Side-chain replacements in a nanobody against an ASCH domain-containing protein

The starting design is a nanobody (VHH) modelled against an ASCH domain-containing protein from Segatella, sitting across a helix and its neighbouring loops and strands. All structures and outcomes here are computed, with binding judged from predicted interfaces rather than measured.

Target sequence: MITVEDIQIKVYQLLKEKLKAVKLTGSVGYTRHDFTKEDVIILSKGSEGSSDLCAGSIVVNIHVPDIKRKKKDGSILYDINFPRLMEIRTATIEALNSYYNAEEGYNWVISHLDPATKEQDKDEHFFPVYLEIYIRHNK

Starting nanobody: EVQLVESGGGLVQAGGSLRLSCVASGIITDSDAIAWYRQPPGNERDWVATIYLKKGYYADSVKGRFTVSRDNAKNTLYLQMNSLEPEDTATYYCWDFFRKIWGQGTLVTVSS

In silico complex, binder last:
């Protein structure tokens, strides 16, 4: 029986392979240890339905450190690195788009778009990428 | 093929204002991330501002002086540039992040 957790592993494998070219300063993973690095983090957010089709969700969060800048009055600002966020997000969307596994009976779609969000208590912004998971149980 | 066409550039005195337009040949929506970049003479293109999901994002050098907006009914983006400085002299380009297309650019010259 395929689970959302099994599918999360496939999302990880796919992103690890397909994001090599963007050269993250951090990593693709499930947890973060160094918040000064670029990370792509995979979280399971949902549960399945109860029919032949199961619904769950996975969120892929793209974290990019802010650009540190000193204001004229001596205070420090942390500005969004929007071009870098979009570069990694574009590669992530291309990597995850249109995935279907007929043998194991599942697929996902990218379900909706949200704006970049300032991470509370960290000097970074992130983009979420939402996957809606569909699982077929042939038995 | 979608095309982006910039207009509104010109010669302006320091402290002045200009409004640039970027007209898309296809339908654009709030779900499209469309940006303004600029290329100063002899330099690389630098990101200036982006509008995405009704939110504007700005480079530090233009915060508080420039405002990006979108009129989806007209398939047009705007860059309102106030308090212009000679360092703002550049060719300004539209960029569509998802379709990966550039406009042809519009020249802004800010004289001291």
């Amino acid at each position: 029986m395929i689970t959302v957790e099994d599918i999360q592993i496939k999302v990880y494998q796919l992103l690890k392979e397909k994001l090599k070219a963007v050269k993250l300063t951090g990593s693709v993973g499930y947890t973060r240890h160094d918040f000064t690095k670029e990370d792509v983090i995979i979280l399971s957010k949902g549960s399945e339905g109860s029919s032949d089709l199961c619904a769950g969700s996975i969120v892929v969060n793209i974290h990019v450190p802010d650009i540190k800048r000193k204001k004229k009055d001596g205070s420090i600002l942390y500005d969004i690195n929007f071009p870098r966020l979009m570069e990694i997000r574009t590669a992530t969307i291309e990597a995850l788009n249109s995935y279907y596994n007929a043998e194991e009976g599942y697929n996902w779609v990218i379900s909706h778009l949200d704006p970049a969000t300032k991470e509370q208590d960290k000097d970074e912004h992130f983009f979420p990428v939402y996957l809606e998971i569909y699982i077929r149980h042939n038995k | 093929e979608v095309q982006l066409v910039e207009s509104g550039g010109g010669l302006v005195q320091a402290g002045g204002s200009l409004r640039l337009s970027c007209v898309a040949s296809g339908i654009i929506t709030d779900s499209d991330a469309i940006a303004w970049y600029r290329q100063p003479p002899g330099n690389e293109r630098d990101w200036v501002a982006t509008i995405y999901l009704k939110k504007g994002y700005y480079a530090d050098s233009v915060k508080g002086r420039f405002t990006v907006s979108r009129d989806n009914a007209k398939n047009t983006l705007y860059l309102q540039m106030n308090s212009l400085e000679p360092e703002d002299t550049a060719t300004y380009y539209c960029w569509d992040f998802f379709r990966k297309i550039w406009g042809q650019g519009t020249l802004v010259t800010v004289s001291s």

Numbering is sequential along each chain, not by an antibody scheme. The binder's Ala33 (CDR1), Trp47 (framework), Thr50 (CDR2), and Phe97 and Phe98 (CDR3) gather around the target's helical Phe82, Pro83 and Met86. The rest of CDR2 reaches target Arg89, Phe127, Ile80 and the loop from Leu113 to Ala116, while framework Asp60 and Lys63 meet target Asp79. Every replacement is in the binder, and each mutant is made from, and compared with, the best design so far.

The first mutant combines Asp32Asn in CDR1 with Lys55Val and Gly56Ser in CDR2. Only Lys55 reaches the target, grazing Pro115 and Ala116. Before this goes on an order sheet, is it predicted to hurt binding? No, it helps, and all three replacements are kept. Val55 rests on target Pro115, while Asn32 and Ser56 make no lasting contact. A compact nonpolar side chain plausibly suits the proline ring, though the credit cannot be divided.

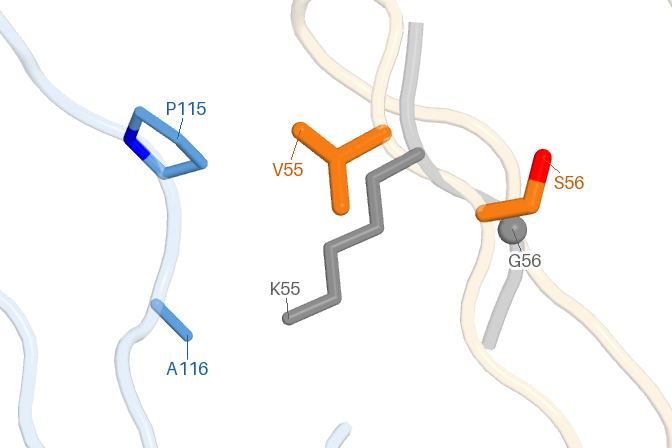
Lys55Val and Gly56Ser near target Pro115 and Ala116, with old side chains gray, new ones orange and target residues blue. Dashes in these pictures mark polar contacts in a single prediction; some don't hold up in repeat predictions, and the text doesn't count them.

Binder Phe97 lies against target Phe82, Pro83 and Met86. Does Phe97Gly compromise recognition? Yes, predicted recognition is severely compromised. Glycine holds none of these contacts, probably leaving a hydrophobic stretch of helix uncovered.

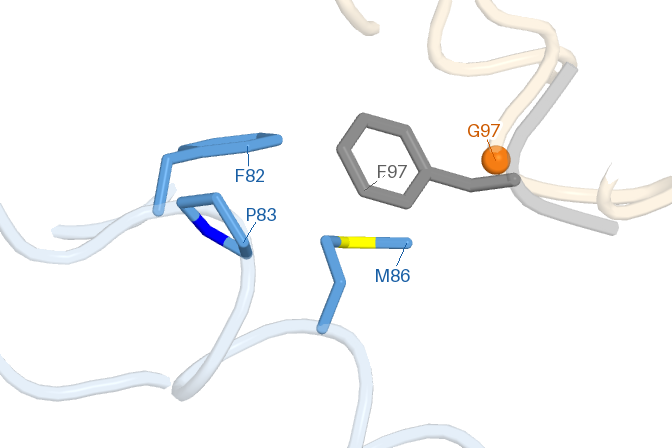
Phe97Gly with target Phe82, Pro83 and Met86.

Binder Tyr52 hydrogen-bonds to target Arg89 and leans on it and Phe127, while Phe98 touches Met86. Briefly, what do Tyr52Ile and Phe98Val do to binding? They greatly impair it in the model. Ile52 meets target Phe82 and Met86 instead, and Val98 only skims Thr90 and Glu94. Losing the hydrogen bond, which isoleucine's side chain cannot make, is a likely contributor.

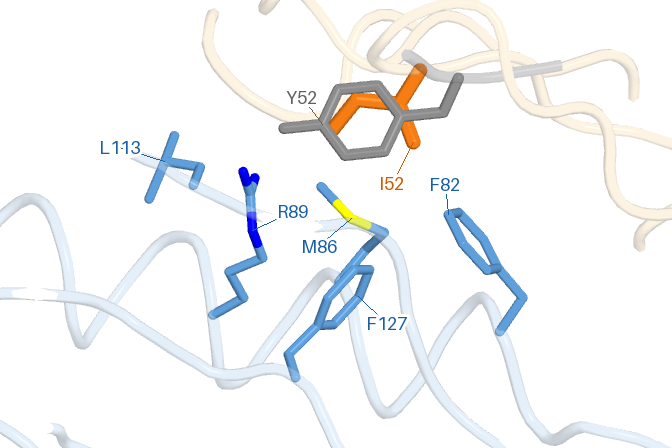
Tyr52Ile with target Phe82, Met86, Arg89, Leu113 and Phe127.

Ala59 in CDR2 has no stable contact with the target. Would ordering Ala59Leu mean weaker binding? No, predicted binding improves, and Leu59 is carried forward. It brushes target Arg69 and Asp79, while binder Asp60 stops pressing on Asp79. The gain may come from filling space at the rim or easing a clash of negative charges.

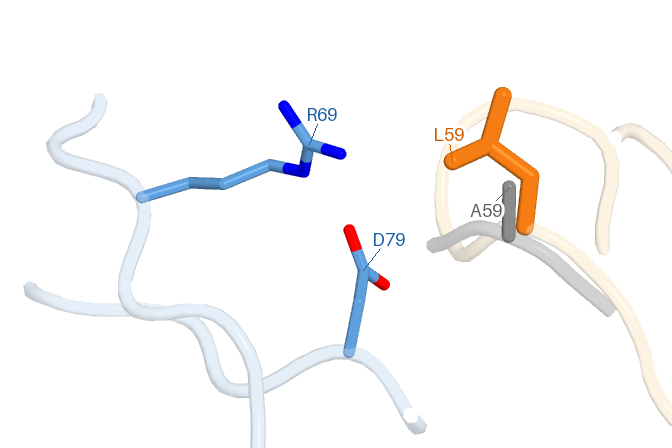
Ala59Leu with target Arg69 and Asp79.

Binder Lys54 makes no lasting contact, and Phe98 rests on target Met86. Do Lys54Arg and Phe98Leu compromise recognition? No, computed recognition improves, and both are kept. Neither new side chain settles on the target, although binder Tyr52 now reaches Pro115. The contacts do not clearly explain the gain, but the Phe98 ring appears dispensable.

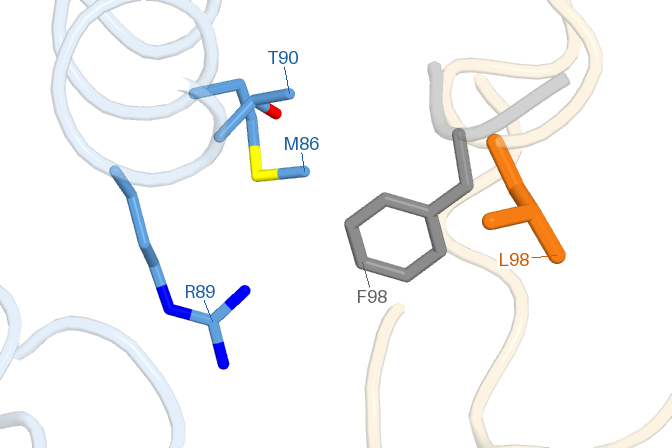
Phe98Leu with target Met86, Arg89 and Thr90.

Binder Val55 sits on target Pro115, Leu59 now lies against Asp79, and Phe97 covers Phe82, Pro83 and Met86. In brief, how do Val55Glu, Leu59Ala and Phe97Tyr affect binding? The prediction is much worse. Glu55 still touches Pro115, Tyr97 loses Pro83, and Ala59 lets go of Asp79 as binder Asp60 returns to it. Added polarity at nonpolar contacts and renewed acid crowding could both contribute.

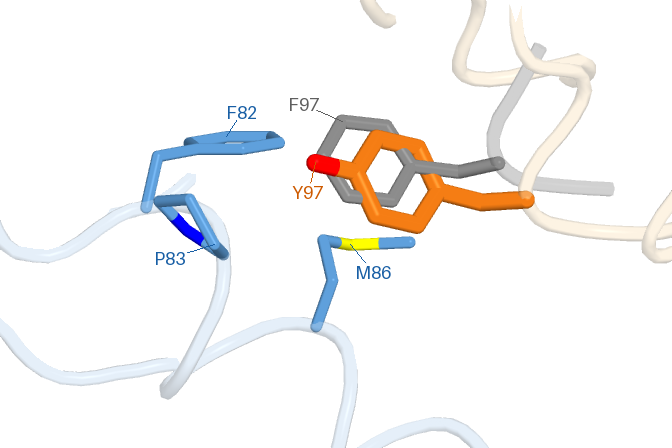
Phe97Tyr with target Phe82, Pro83 and Met86.

Binder Ala33 touches target Met86, and Leu59 touches Asp79. Before Ala33Phe with Leu59Lys is ordered, should we expect binding to suffer? Yes, the model has it suffering badly. Phe33 reaches target Phe82, Met86, Arg89 and Phe127, Lys59 lands near the likewise positive Arg69, and binder Leu53 trades Pro115 for Leu113. Despite the added contacts, crowding by the ring or charge repulsion may dominate.

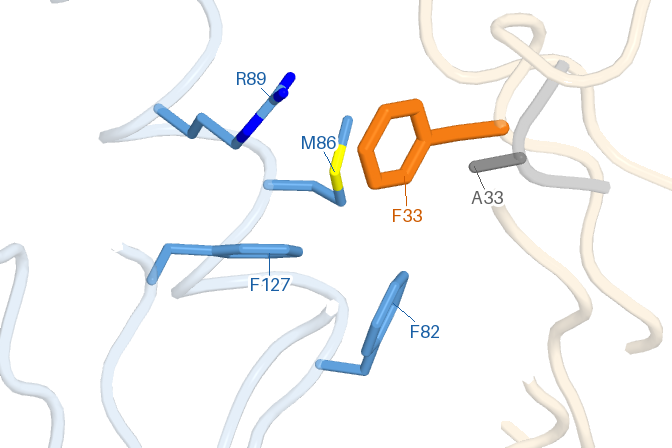
Ala33Phe with target Phe82, Met86, Arg89 and Phe127.

Binder Arg54 and Ser56 stay clear of the target, while Leu59 meets Asp79. Do Arg54Gly, Ser56Gly and Leu59Ala compromise recognition? Yes, predicted recognition falls sharply. The glycines make no firm contact, Ala59 only grazes target Asp79, and binder Asp60 again presses on that acid. Binder Tyr52 loses Pro115 and gains Phe82. Two glycines may loosen CDR2, on top of the loss of the helpful leucine.

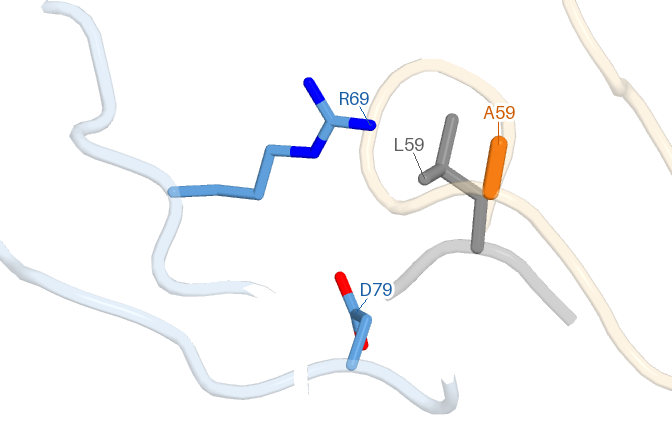
Leu59Ala with target Arg69 and Asp79.

Binder Leu53 lies against target Asp114 and Pro115. Briefly, what does Leu53Ala mean for binding? It impairs it in the prediction. Ala53 retains only a glancing touch on Pro115, so a methyl group seems too short to cover this loop.

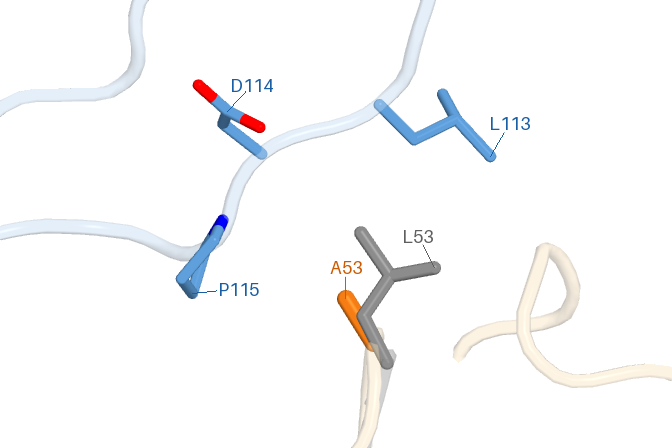
Leu53Ala with target Leu113, Asp114 and Pro115.

Binder Tyr57 contacts target Ile80, Phe82 and Ala116, and hydrogen-bonds to the Ala116 backbone. If Tyr57Ile went on the order sheet, would it hurt binding? Yes, predicted binding suffers greatly. Ile57 keeps Ile80 and Phe82 but loses Ala116 and the hydrogen bond, while binder Tyr52 and Leu53 pick up Leu113 and Leu53 leaves Pro115. Hydrophobicity alone seems insufficient without tyrosine's reach and hydroxyl.

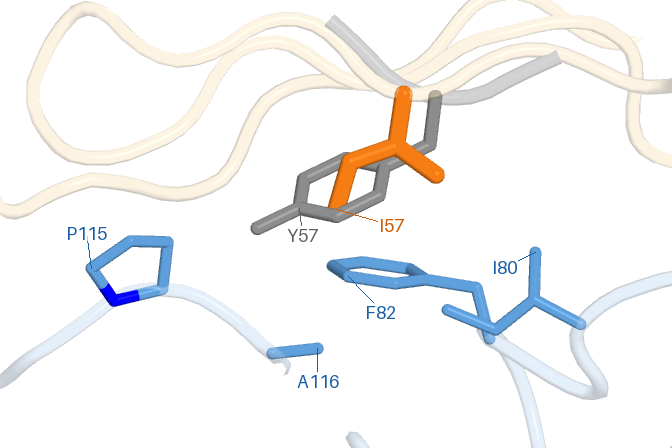
Tyr57Ile with target Ile80, Phe82, Pro115 and Ala116.

Binder Thr50 sits against target Phe82. Does Thr50Glu compromise recognition? Yes, modelled recognition is far poorer. Glu50 still touches Phe82, and binder Tyr52 and Leu53 gain contacts with Phe82 and Leu113, respectively. A longer, charged side chain is probably costly to bury beside this ring.

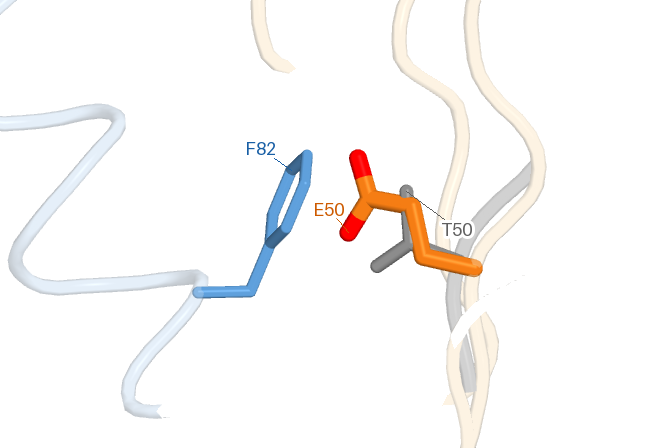
Thr50Glu with target Phe82.

Binder Val55 meets target Pro115, Tyr57 links Ile80 and Phe82 to Ala116, and Phe97 lies on the helix. In short, what do Val55Trp, Tyr57Ile and Phe97Leu do to binding? They severely impair the predicted interaction. The nanobody can no longer be placed reliably, so its new contacts are unknown. Tyr57Ile is damaging alone and may account for much of this.

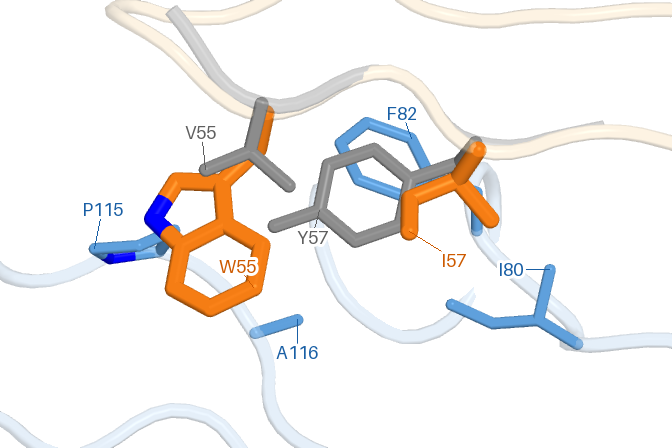
Tyr57Ile and Val55Trp, laid onto the earlier design's pose, with target Ile80, Phe82, Pro115 and Ala116.

Binder Tyr52 touches target Arg89, Pro115 and Phe127, hydrogen-bonding to Arg89, while Tyr57 bonds to the Ala116 backbone. Before ordering Tyr52Arg with Tyr57Val, should we expect harm to binding? Yes, predicted binding is far weaker. No trustworthy arrangement emerges. Both tyrosines are gone, and Arg52 could repel target Arg89, though that remains an inference.

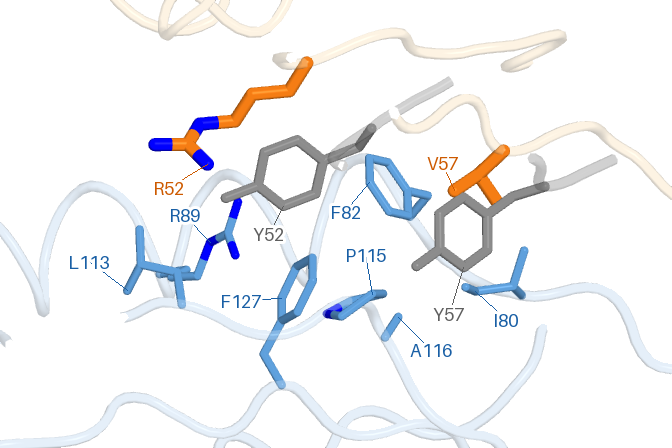
Tyr52Arg and Tyr57Val with target Ile80, Phe82, Arg89, Leu113, Pro115, Ala116 and Phe127.

Binder Thr50 and Tyr57 both touch target Phe82, with Tyr57 also reaching Ile80 and Ala116. Do Thr50Leu and Tyr57Phe compromise recognition? Yes, computed recognition drops steeply. The binding position becomes uncertain. Phenylalanine keeps the ring but lacks the hydroxyl, and leucine may crowd target Phe82; either could be responsible.

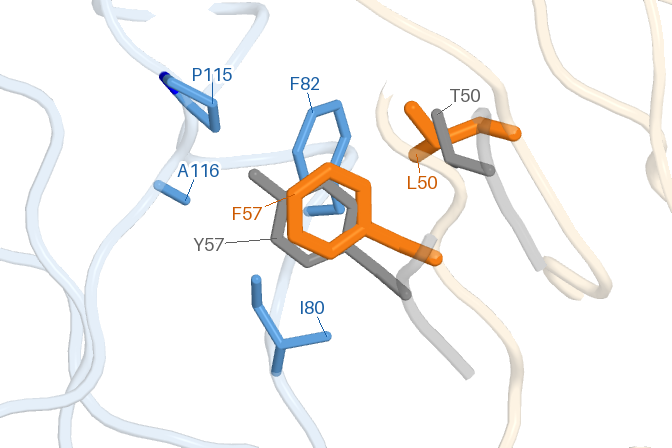
Tyr57Phe and Thr50Leu with target Ile80, Phe82, Pro115 and Ala116.

Binder Thr50, Tyr57 and Phe97 all border target Phe82. Briefly, how does binding fare with Thr50Ser, Tyr57Arg and Phe97Tyr? It is predicted to be heavily impaired. The model finds no dependable placement. All three replacements make the surroundings of Phe82 more polar, which plausibly weakens the hydrophobic center.

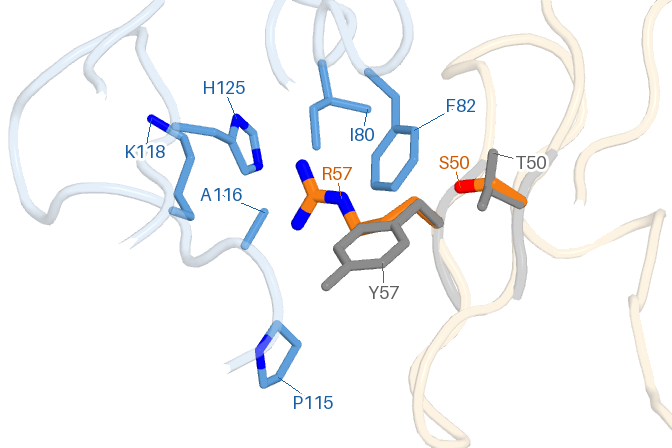
Tyr57Arg and Thr50Ser, laid onto the earlier design's pose, with target Ile80, Phe82, Pro115, Ala116, Lys118 and His125.

Binder Leu53 covers target Asp114 and Pro115. Would putting Leu53His on the order sheet hurt binding? Yes, binding is expected to suffer. His53 leaves both residues and only brushes target Leu113. Together with the alanine result, this suggests a preference for a sizeable aliphatic side chain.

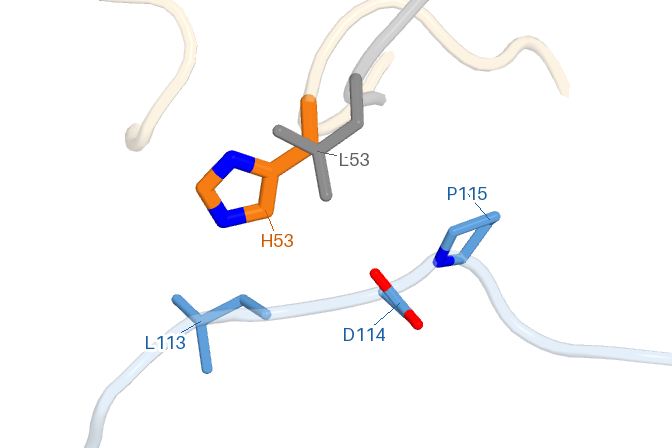
Leu53His with target Leu113, Asp114 and Pro115.

Binder Thr50 touches target Phe82, Tyr57 spans Ile80, Phe82 and Ala116, and Leu59 rests on Asp79. Do Thr50Phe, Tyr57Asn and Leu59Lys compromise recognition? Yes, predicted recognition is far worse. The complex is too uncertain to read contacts from. Bulk at 50, a shorter reach at 57 and positive charge near target Arg69 are all possible causes.

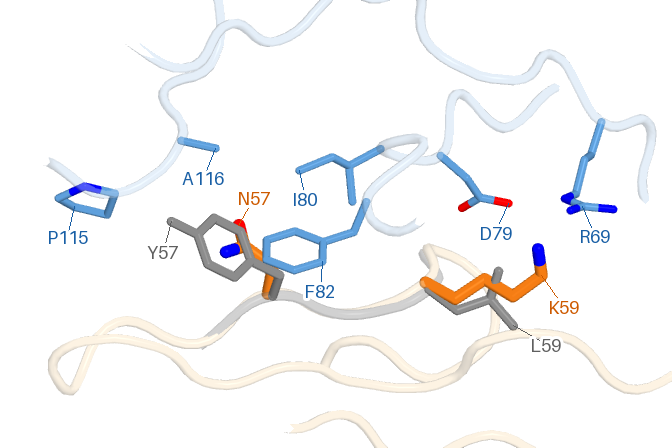
Tyr57Asn and Leu59Lys, laid onto the earlier design's pose, with target Arg69, Asp79, Ile80, Phe82, Pro115 and Ala116.

The best design overall carries Asp32Asn, Lys54Arg, Lys55Val, Gly56Ser, Ala59Leu and Phe98Leu. Its interface is confidently modelled, and it is predicted to bind far better than the start. Binder Asp60 now lies against target Leu77 and makes a backbone hydrogen bond with Asp79.

Final nanobody: EVQLVESGGGLVQAGGSLRLSCVASGIITDSNAIAWYRQPPGNERDWVATIYLRVSYYLDSVKGRFTVSRDNAKNTLYLQMNSLEPEDTATYYCWDFLRKIWGQGTLVTVSS

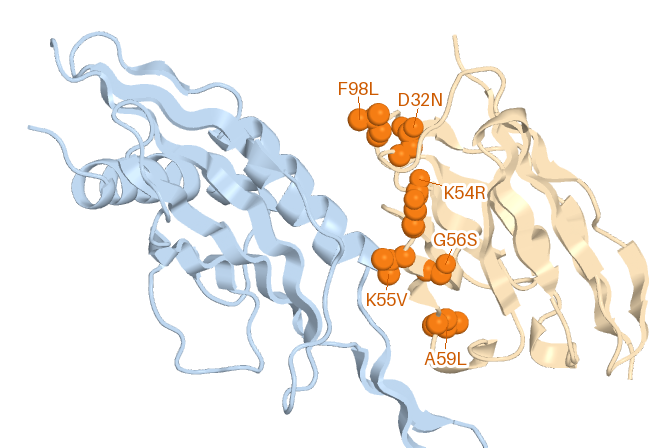
The whole final complex, with the target pale blue, the binder pale orange and side chains that differ from the start as orange spheres.

The predictions favor a binder that surrounds the target's Phe82, Pro83 and Met86 with a close-fitting, largely nonpolar surface: Phe97, a small uncharged Thr50, Ala33 and the untested Trp47. They also favor two tyrosines that combine packing with hydrogen bonds, Tyr52 to target Arg89 and Tyr57 to the Ala116 backbone. Single replacements support Thr50, Tyr57 and Phe97 directly, whereas Ala33 and Tyr52 change only alongside other positions.

At the edges, the models prefer aliphatic side chains: Leu53 and, less certainly, Val55 on the target's Pro115 loop, and Leu59 beside Asp79. They argue against stripping the side chain from 97, burying a charge at 50, giving up the tyrosine at 57, and shrinking 53 or making it polar. Combined replacements also caution against bulk at 33, positive charge near target Arg69 or Arg89, and extra glycines in CDR2.